# An antibody Fv against an AlpA family regulator

A tryptophan on one of the target's helices is the landmark of this site, with a loop, a short stretch of strand and another helix nearby. The target is an AlpA family transcriptional regulator from Vibrionaceae. All structures and outcomes here are a structural model's predictions, unverified by experiment.

Target: MGASSKTNLELDRIVREEERRAITAVSRTQAWRLEKRGQFPQRVKLGGSHAVGWRLSEIMAWVESRGAGHE

Starting Fv: VH: EVQLVQSGAEVKKPGESLRISCKGSGYTSPVEYFTWVRQMPGKGLEWMGRILLVYSVTNYSPSFQGHVTISADKSISTAYLQWSSLKASDTAMYYCARIIEGGSYGFGYWGQGTLVTVSS VL: DIQMTQSPSSLSASVGDRVTITCRASQSIDSFLNWYQQKPGKAPKLLIYAASSLQSGVPSRFSGSGSGTDFTLTISSLQPEDFATYYCQQYYDGALWTFGQGTKVEIK

The two are predicted to dock like this:
């Protein structure tokens, strides 16, 4: 587990649209629609602009819920 | 059926510590948030923060950051709200709530509330 | 932070009246808005989600409209059980949700 030793006290981070899409395989438009209905992790505002991202832990929990509930 | 059962009413003095709890049941999803909402006597609802149970990841309202601690024990599906030193202004009803998975980010499930009274 | 301002703070109405409550966000929240009803001594109840979607089990006399910054909850014909306090709540920012200050609907 060499990779885990680099994060010391922080196991979480913010991911942006491109990385989020790569992880979830959900298009930008679909992610927005699903989030509005409570079916996708919420985006969080970054700073004072229109920039948004997702907390990686919330993305990963969603991904795991898809695999666990494949039926 | 999702149920949220909160610990009982508390009567405390300023400066004392307190931890109240919210136990969830009926969940089948690993994605589980517990949210705490404060309602001061005669006042409106205030979102305090939430915890993602599976990873114990928290988000706090700036108004409550540093004033309360939200924590959880996922082995018993329980979330906690804790003060290290209560103030009279902490007198309020405290609700835990959970969103309706797959339907909205609205709070569709609520605990019965825990009344905390802080008086000298 | 996204501030939510409701108006009016309170109103008096009679059974059968059409009641309109407004909610304004300090910045655009698209349609990421919920409405709740709370009766004294009870936990809030979700009425409307995503600005205009009626929650299951909520009577059709309740409706929501708006997007961006201005939102409206309408009760088409007020019933005795509708005397309560109503709250709007934004969920646009996943790190910080905020409620409006509430609108109390009282019997005239």
């Amino acid at each position: 587990m060499g990779a885990s030793s680099k994060t010391n006290l922080e196991l979480d981070r913010i991911v942006r649209e491109e990385e989020r899409r790569a992880i979830t395989a959900v298009s930008r438009t679909q992610a927005w629609r699903l989030e509005k209905r409570g079916q996708f992790p919420q985006r969080v505002k970054l700073g004072g602009s229109h920039a948004v991202g997702w907390r990686l832990s919330e993305i990963m929990a969603w991904v795991e819920s898809r695999g666990a509930g494949h039926e | 059926e999702v149920q949220l059962v909160q610990s009982g009413a508390e009567v405390k003095k300023p400066g004392e510590s307190l931890r109240i709890s919210c136990k969830g049941s009926g969940y089948t999803s690993p994605v589980e948030y517990f949210t705490w909402v404060r309602q001061m006597p005669g006042k409106g609802l205030e979102w305090m923060g939430r915890i993602l149970l599976v990873y114990s990841v928290t988000n706090y309202s700036p108004s409550f950051q540093g004033h309360v601690t939200i924590s959880a024990d996922k082995s018993i599906s329980t979330a906690y709200l804790q003060w290290s030193s209560l103030k009279a202004s902490d007198t309020a009803m405290y609700y835990c709530a959970r969103i309706i998975e797959g339907g909205s980010y609205g709070f569709g499930y609520w605990g019965q509330g825990t009344l905390v009274t802080v008086s000298s | 932070d996204i501030q939510m301002t409701q108006s009016p703070s309170s109103l008096s109405a009679s059974v059968g009246d059409r009641v309109t409550i407004t909610c304004r966000a300090s910045q655009s929240i698209d349609s990421f808005l919920n409405w709740y009803q709370q009766k004294p001594g009870k936990a809030p109840k979700l009425l409307i989600y995503a600005a205009s979607s009626l929650q299951s089990g909520v009577p059709s006399r309740f409706s929501g409209s708006g997007s961006g910054t201005d939102f409206t909850l309408t009760i088409s014909s007020l019933q005795p059980e509708d005397f309560a306090t109503y709250y709007c709540q934004q969920y646009y920012d996943g790190a910080l949700w905020t409620f409006g200050q509430g609108t109390k609907v009282e019997i005239k």

Binder residues are prefixed HC (heavy chain) or LC (light chain) and numbered sequentially along each chain, not by an antibody scheme. Unprefixed residues are the target's. Each candidate is built on and compared with the incumbent, the best design so far.

## The helix around E64

HC Y55R replaces a CDR-H2 tyrosine that rests on S57 and A61 and hydrogen-bonds to E64. What it does, basically, is leave predicted binding about as it was, so the incumbent stays. Arginine keeps A61 and forms a salt bridge with E64, perhaps just offsetting the lost S57 contact.

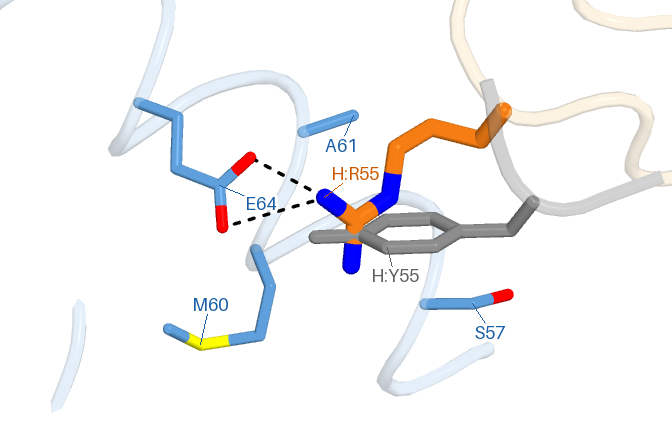
HC Y55R beside S57, A61 and E64, with the old side chain gray, the new one orange and target residues blue. Throughout, dashed lines are the polar contacts of just the one model drawn; the text follows the consensus of the predictions, so the two can differ.

## Around the Q42 loop

LC Y91L and LC G94I arrive together in CDR-L3. The tyrosine lies against K36, hydrogen-bonds to its backbone, and uses its own backbone to bond to Q42; the glycine pairs backbone to backbone with R43. The binder is now predicted to bind less readily. No reliable pose emerges, and neither substitution can be singled out.

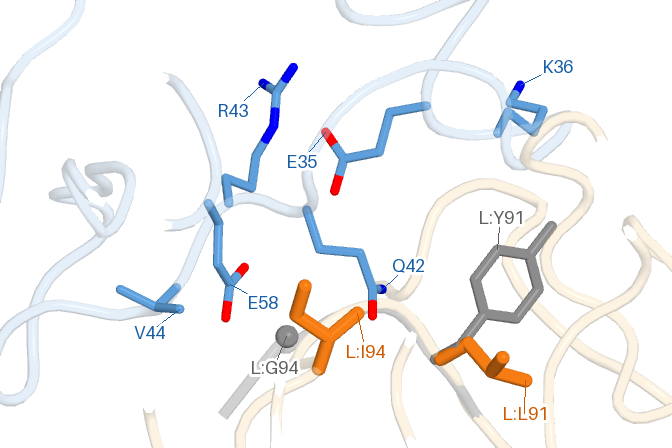
LC Y91L and LC G94I overlaid on the earlier pose, near K36, Q42 and R43.

HC Y105L removes a CDR-H3 ring that touches G38 and Q42 and hydrogen-bonds to the backbone of F40 and Q42. It weakens predicted binding. Leucine cannot make those side-chain bonds, but with placement uncertain, the cause is unresolved.

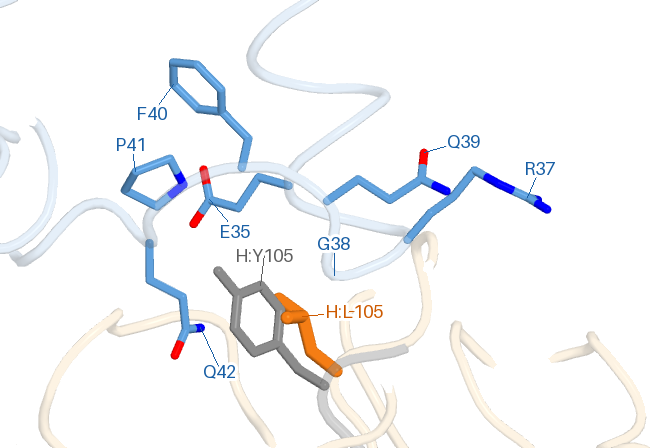
HC Y105L overlaid on the earlier pose, near G38, F40 and Q42.

LC Y91H changes the tyrosine on K36 by itself. Its effect is to reduce predicted binding, and the model cannot settle on a pose. Histidine is probably too short to reproduce the bond to the K36 backbone.

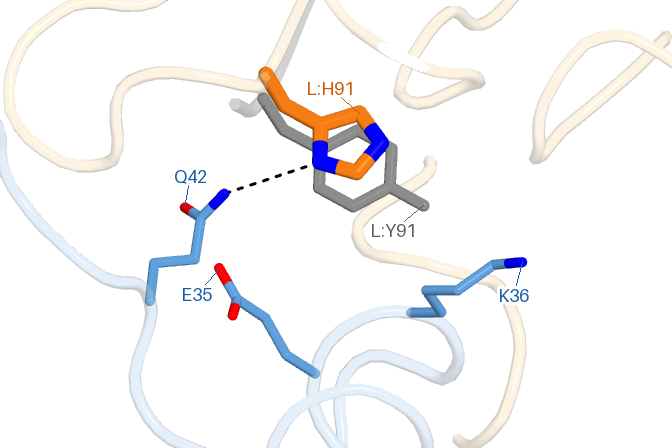
LC Y91H with E35, K36 and Q42.

HC R50N replaces the CDR-H2 arginine that hydrogen-bonds to Q42 and forms a salt bridge with E58. The Fv is expected to bind less readily and has no dependable pose. Asparagine likely lacks both the reach and the charge that E58 calls for.

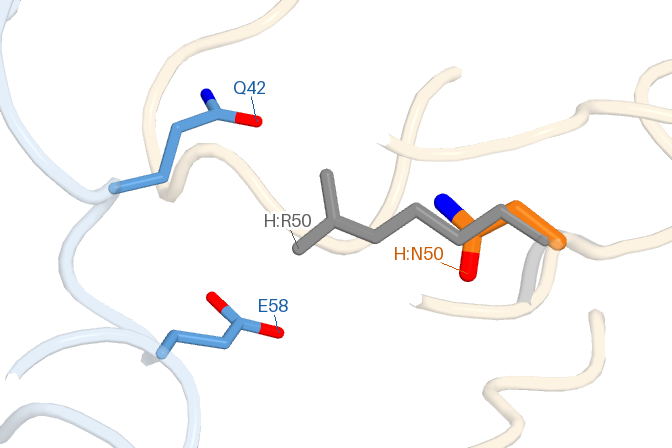
HC R50N overlaid on the earlier pose, near Q42 and E58.

LC G94W puts a large ring on the glycine paired with R43. It weakens modelled binding, again without a trustworthy pose. Bulk may be hard to fit where the backbones approach so closely. The starting design remains the incumbent.

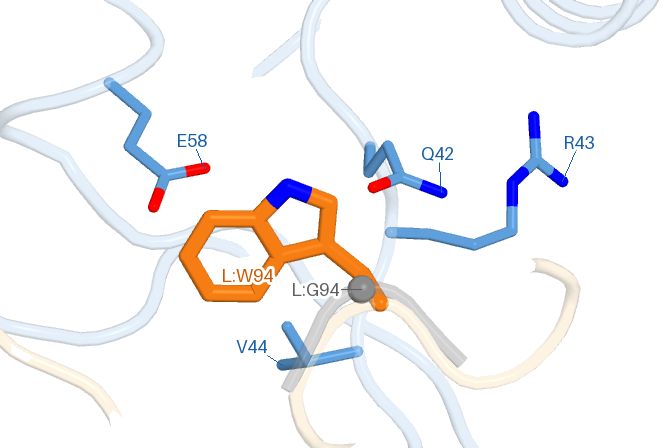
LC G94W overlaid on the earlier pose, near Q42, R43 and V44.

## The strand at V44 and K45

LC D93W and LC A95N change an aspartate that touches K45 and bonds to its backbone, and an alanine resting on V44. Together they boost predicted binding greatly, and this candidate becomes the incumbent. Tryptophan spreads across R43, V44, K45 and V52, while asparagine keeps V44 and takes over bonding to the K45 backbone. The pair seems to add buried surface while keeping that backbone satisfied, although LC Q27 loses its bond to K45.

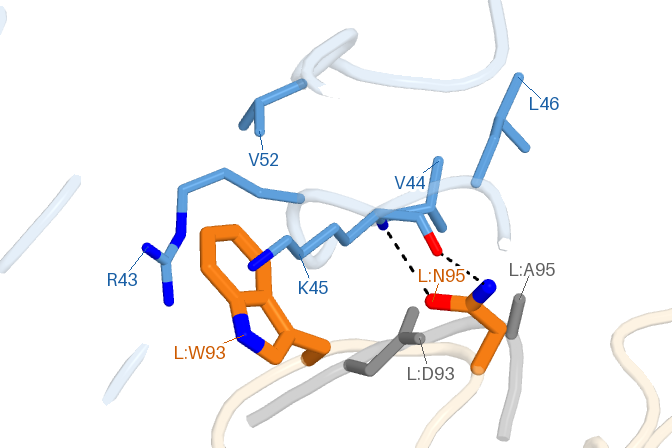
LC D93W and LC A95N with R43, V44, K45 and V52.

LC W93D restores the aspartate in place of that broad ring, leaving LC N95. The binder now binds less readily in the model, so tryptophan stays. Aspartate regains the K45 backbone bond but touches only that residue. This isolates a contribution from the ring, probably from covering the valines and the aliphatic stems of R43 and K45.

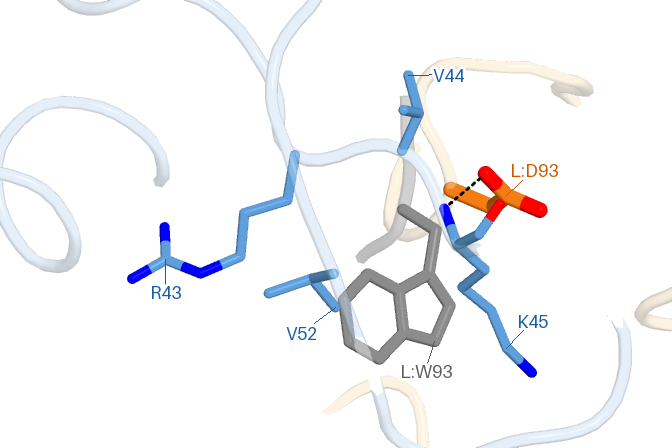
LC W93D with R43, V44, K45 and V52.

## CDR-H3 at G38

HC Y105V revisits the tyrosine lying on G38 and Q42 and bonded to the loop backbone. It improves predicted binding and is carried forward. Valine touches only G38, while HC V31 gains contact with S65 and HC Y55 with L9, so the Fv may seat itself slightly differently. The tyrosine's bonds appear dispensable here. Leucine was tried before CDR-L3 changed, so either shape or background could explain the contrast.

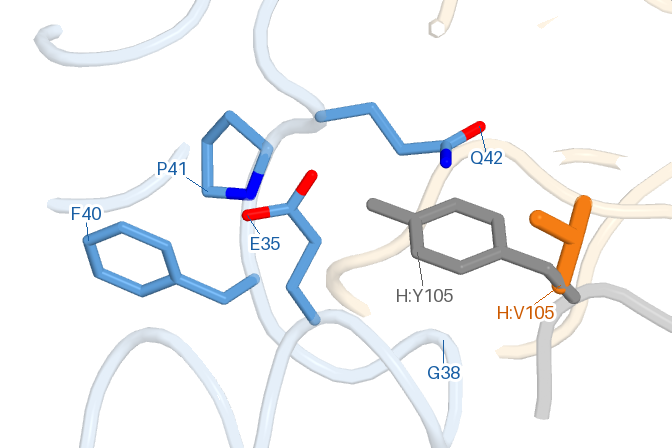
HC Y105V with G38, F40 and Q42.

## Between R55 and the strand

HC N59E and LC G94H replace a CDR-H2 asparagine hydrogen-bonded to R55 and the glycine paired with R43. Their combined effect is to reduce predicted binding, and both are dropped. Glutamate forms a salt bridge with R55 but sits near the like-charged E58. Histidine keeps the backbone pairing, touches Q42, V44 and R55, and bonds to E58, while LC N95 loses its hold on the strand. Repulsion, crowding or both could be responsible.

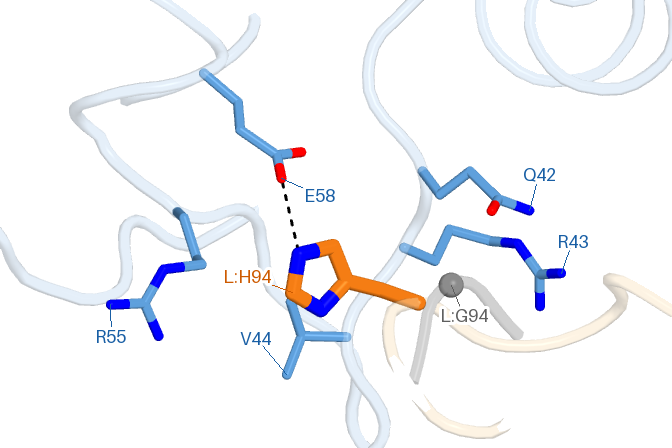
LC G94H with Q42, R43, V44, R55 and E58.

LC N95G strips the side chain that touches V44 and bonds to the K45 backbone. The binder is predicted to engage less readily, so asparagine stays. Glycine makes no lasting contact, and HC N59 loses its bond to R55. Lost anchoring and a looser loop are both plausible causes.

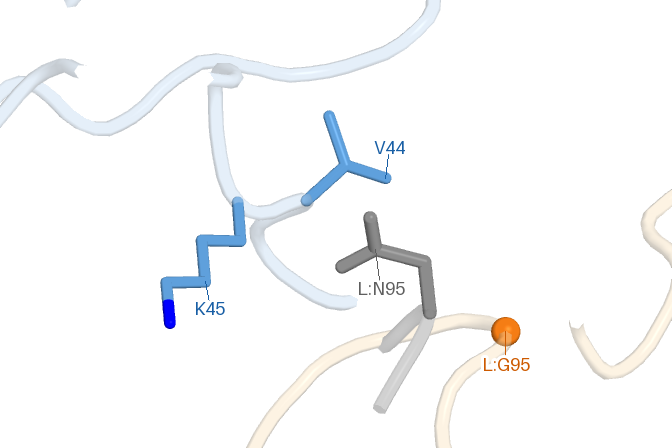
LC N95G with V44 and K45.

## The rim near R37 and W32

HC G106N alters a CDR-H3 glycine with no persistent target contact. It improves predicted binding and joins the incumbent. Asparagine makes no persistent contact either, so any benefit is presumably indirect, perhaps through loop shape.

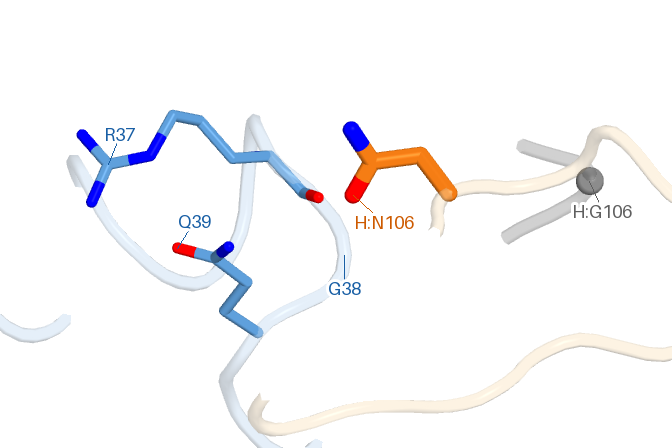
HC G106N near R37, G38 and Q39, with the old binder overlaid on the new pose.

HC I99T changes another CDR-H3 residue without a stable target contact. What it does is lower predicted binding, and it is set aside. Threonine also stays clear of the target; HC S104 gains a bond to the F40 backbone while HC V31 loses W62. Isoleucine may support the loop from within.

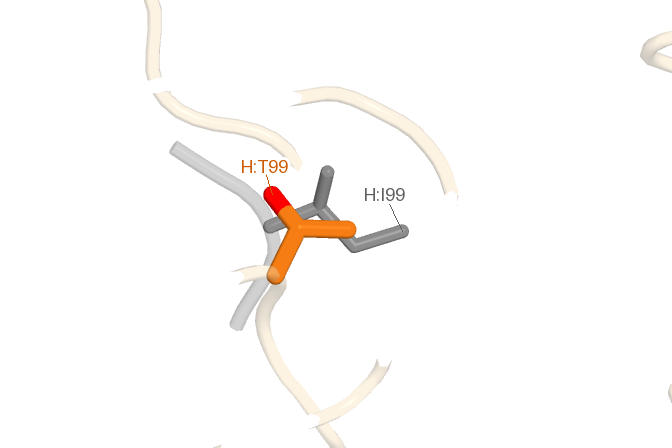
HC I99T, with no target residue close enough to draw.

The next candidate pairs HC I99T with LC Y92F, at a tyrosine that rests on W32 and bonds through its backbone to R43. It is expected to bind less readily than the incumbent. Phenylalanine keeps W32, but the R43 bond goes and LC W93 loses V44. Since HC I99T is unfavorable alone, the phenylalanine's share is unclear.

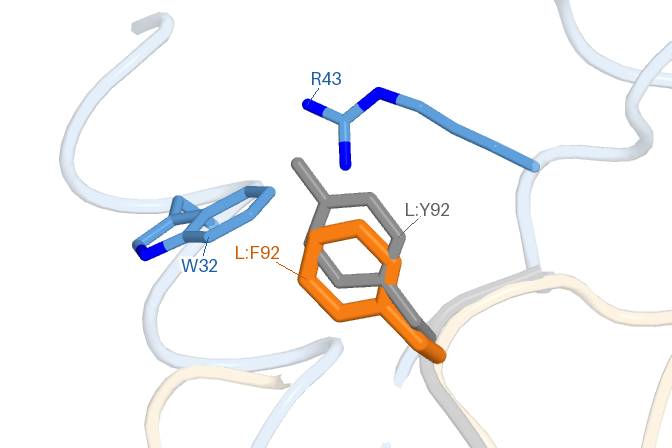
LC Y92F with W32 and R43.

LC Y49R replaces a framework tyrosine that only grazes R37. It sharply weakens predicted binding and is discarded. Arginine also just brushes R37, so direct contacts explain little. Positive charge near K36 and R37, or disturbed packing within the Fv, may be the cost.

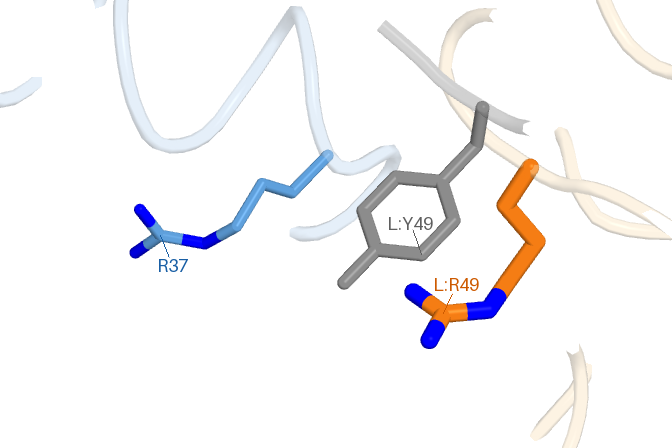
LC Y49R with R37.

HC N106S shortens the CDR-H3 asparagine, which has no steady partner on the target. The effect is to reduce modelled binding, so asparagine stays. Serine has no steady partner either, and although HC N59 gains a bond to E58, the contacts do not explain why asparagine outperforms both serine and glycine.

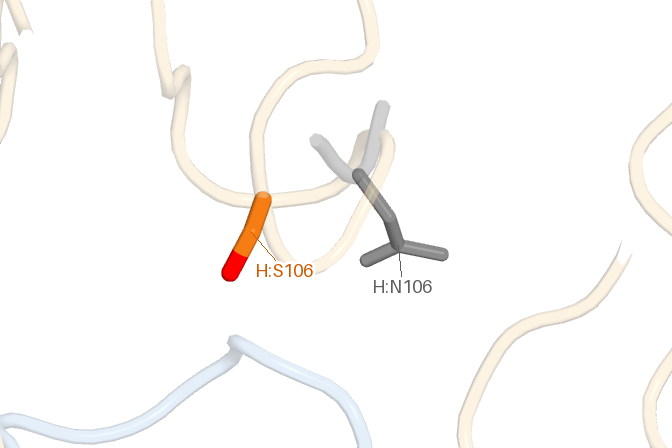
HC N106S, with the old binder overlaid on the new pose and no target residue close enough to draw.

LC Y49R and LC Y92F together replace the tyrosines beside R37 and on W32. The binder is predicted to bind far less readily, and the incumbent stands. Arginine still skims R37, phenylalanine loses W32 and R43 and only brushes Q42, and HC P30 and HC V31 shed contacts with the E64 helix. LC Y49R alone causes a large drop, so it could account for this one.

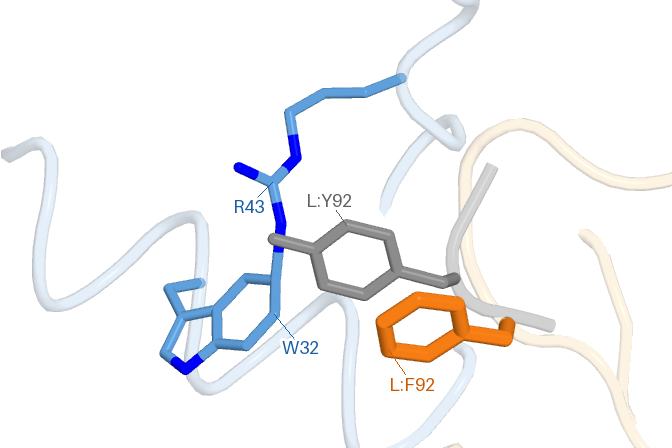
LC Y92F with W32 and R43.

## The resulting design

The best design carries LC D93W, LC A95N, HC Y105V and HC G106N. Its interface is confidently modelled, and its predicted binding is far better than the starting design's.

Final Fv: VH: EVQLVQSGAEVKKPGESLRISCKGSGYTSPVEYFTWVRQMPGKGLEWMGRILLVYSVTNYSPSFQGHVTISADKSISTAYLQWSSLKASDTAMYYCARIIEGGSVNFGYWGQGTLVTVSS VL: DIQMTQSPSSLSASVGDRVTITCRASQSIDSFLNWYQQKPGKAPKLLIYAASSLQSGVPSRFSGSGSGTDFTLTISSLQPEDFATYYCQQYYWGNLWTFGQGTKVEIK

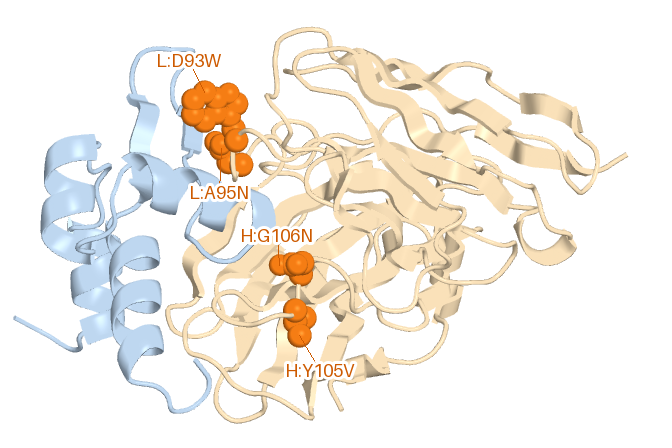
The whole complex, with the target pale blue, the binder pale orange and side chains that differ from the start as orange spheres.

## What this target wants

The predictions favor a broad aromatic at LC 93, covering R43 through K45 and V52, beside an asparagine at LC 95 that bonds to the K45 backbone. They favor keeping glycine at LC 94, tyrosine at LC 91 against K36, and arginine at HC 50 opposite E58. LC F32 and LC Y92 cover W32 in the final model, though neither was changed alone, and HC 55 accepts tyrosine or arginine opposite E64.

In CDR-H3, the model prefers isoleucine at HC 99, asparagine at HC 106 and, with the revised CDR-L3, valine at HC 105, though none holds a steady target contact in the final complex. It argues against bulk at LC 94, shorter side chains at LC 91 or HC 50, and especially arginine at LC 49.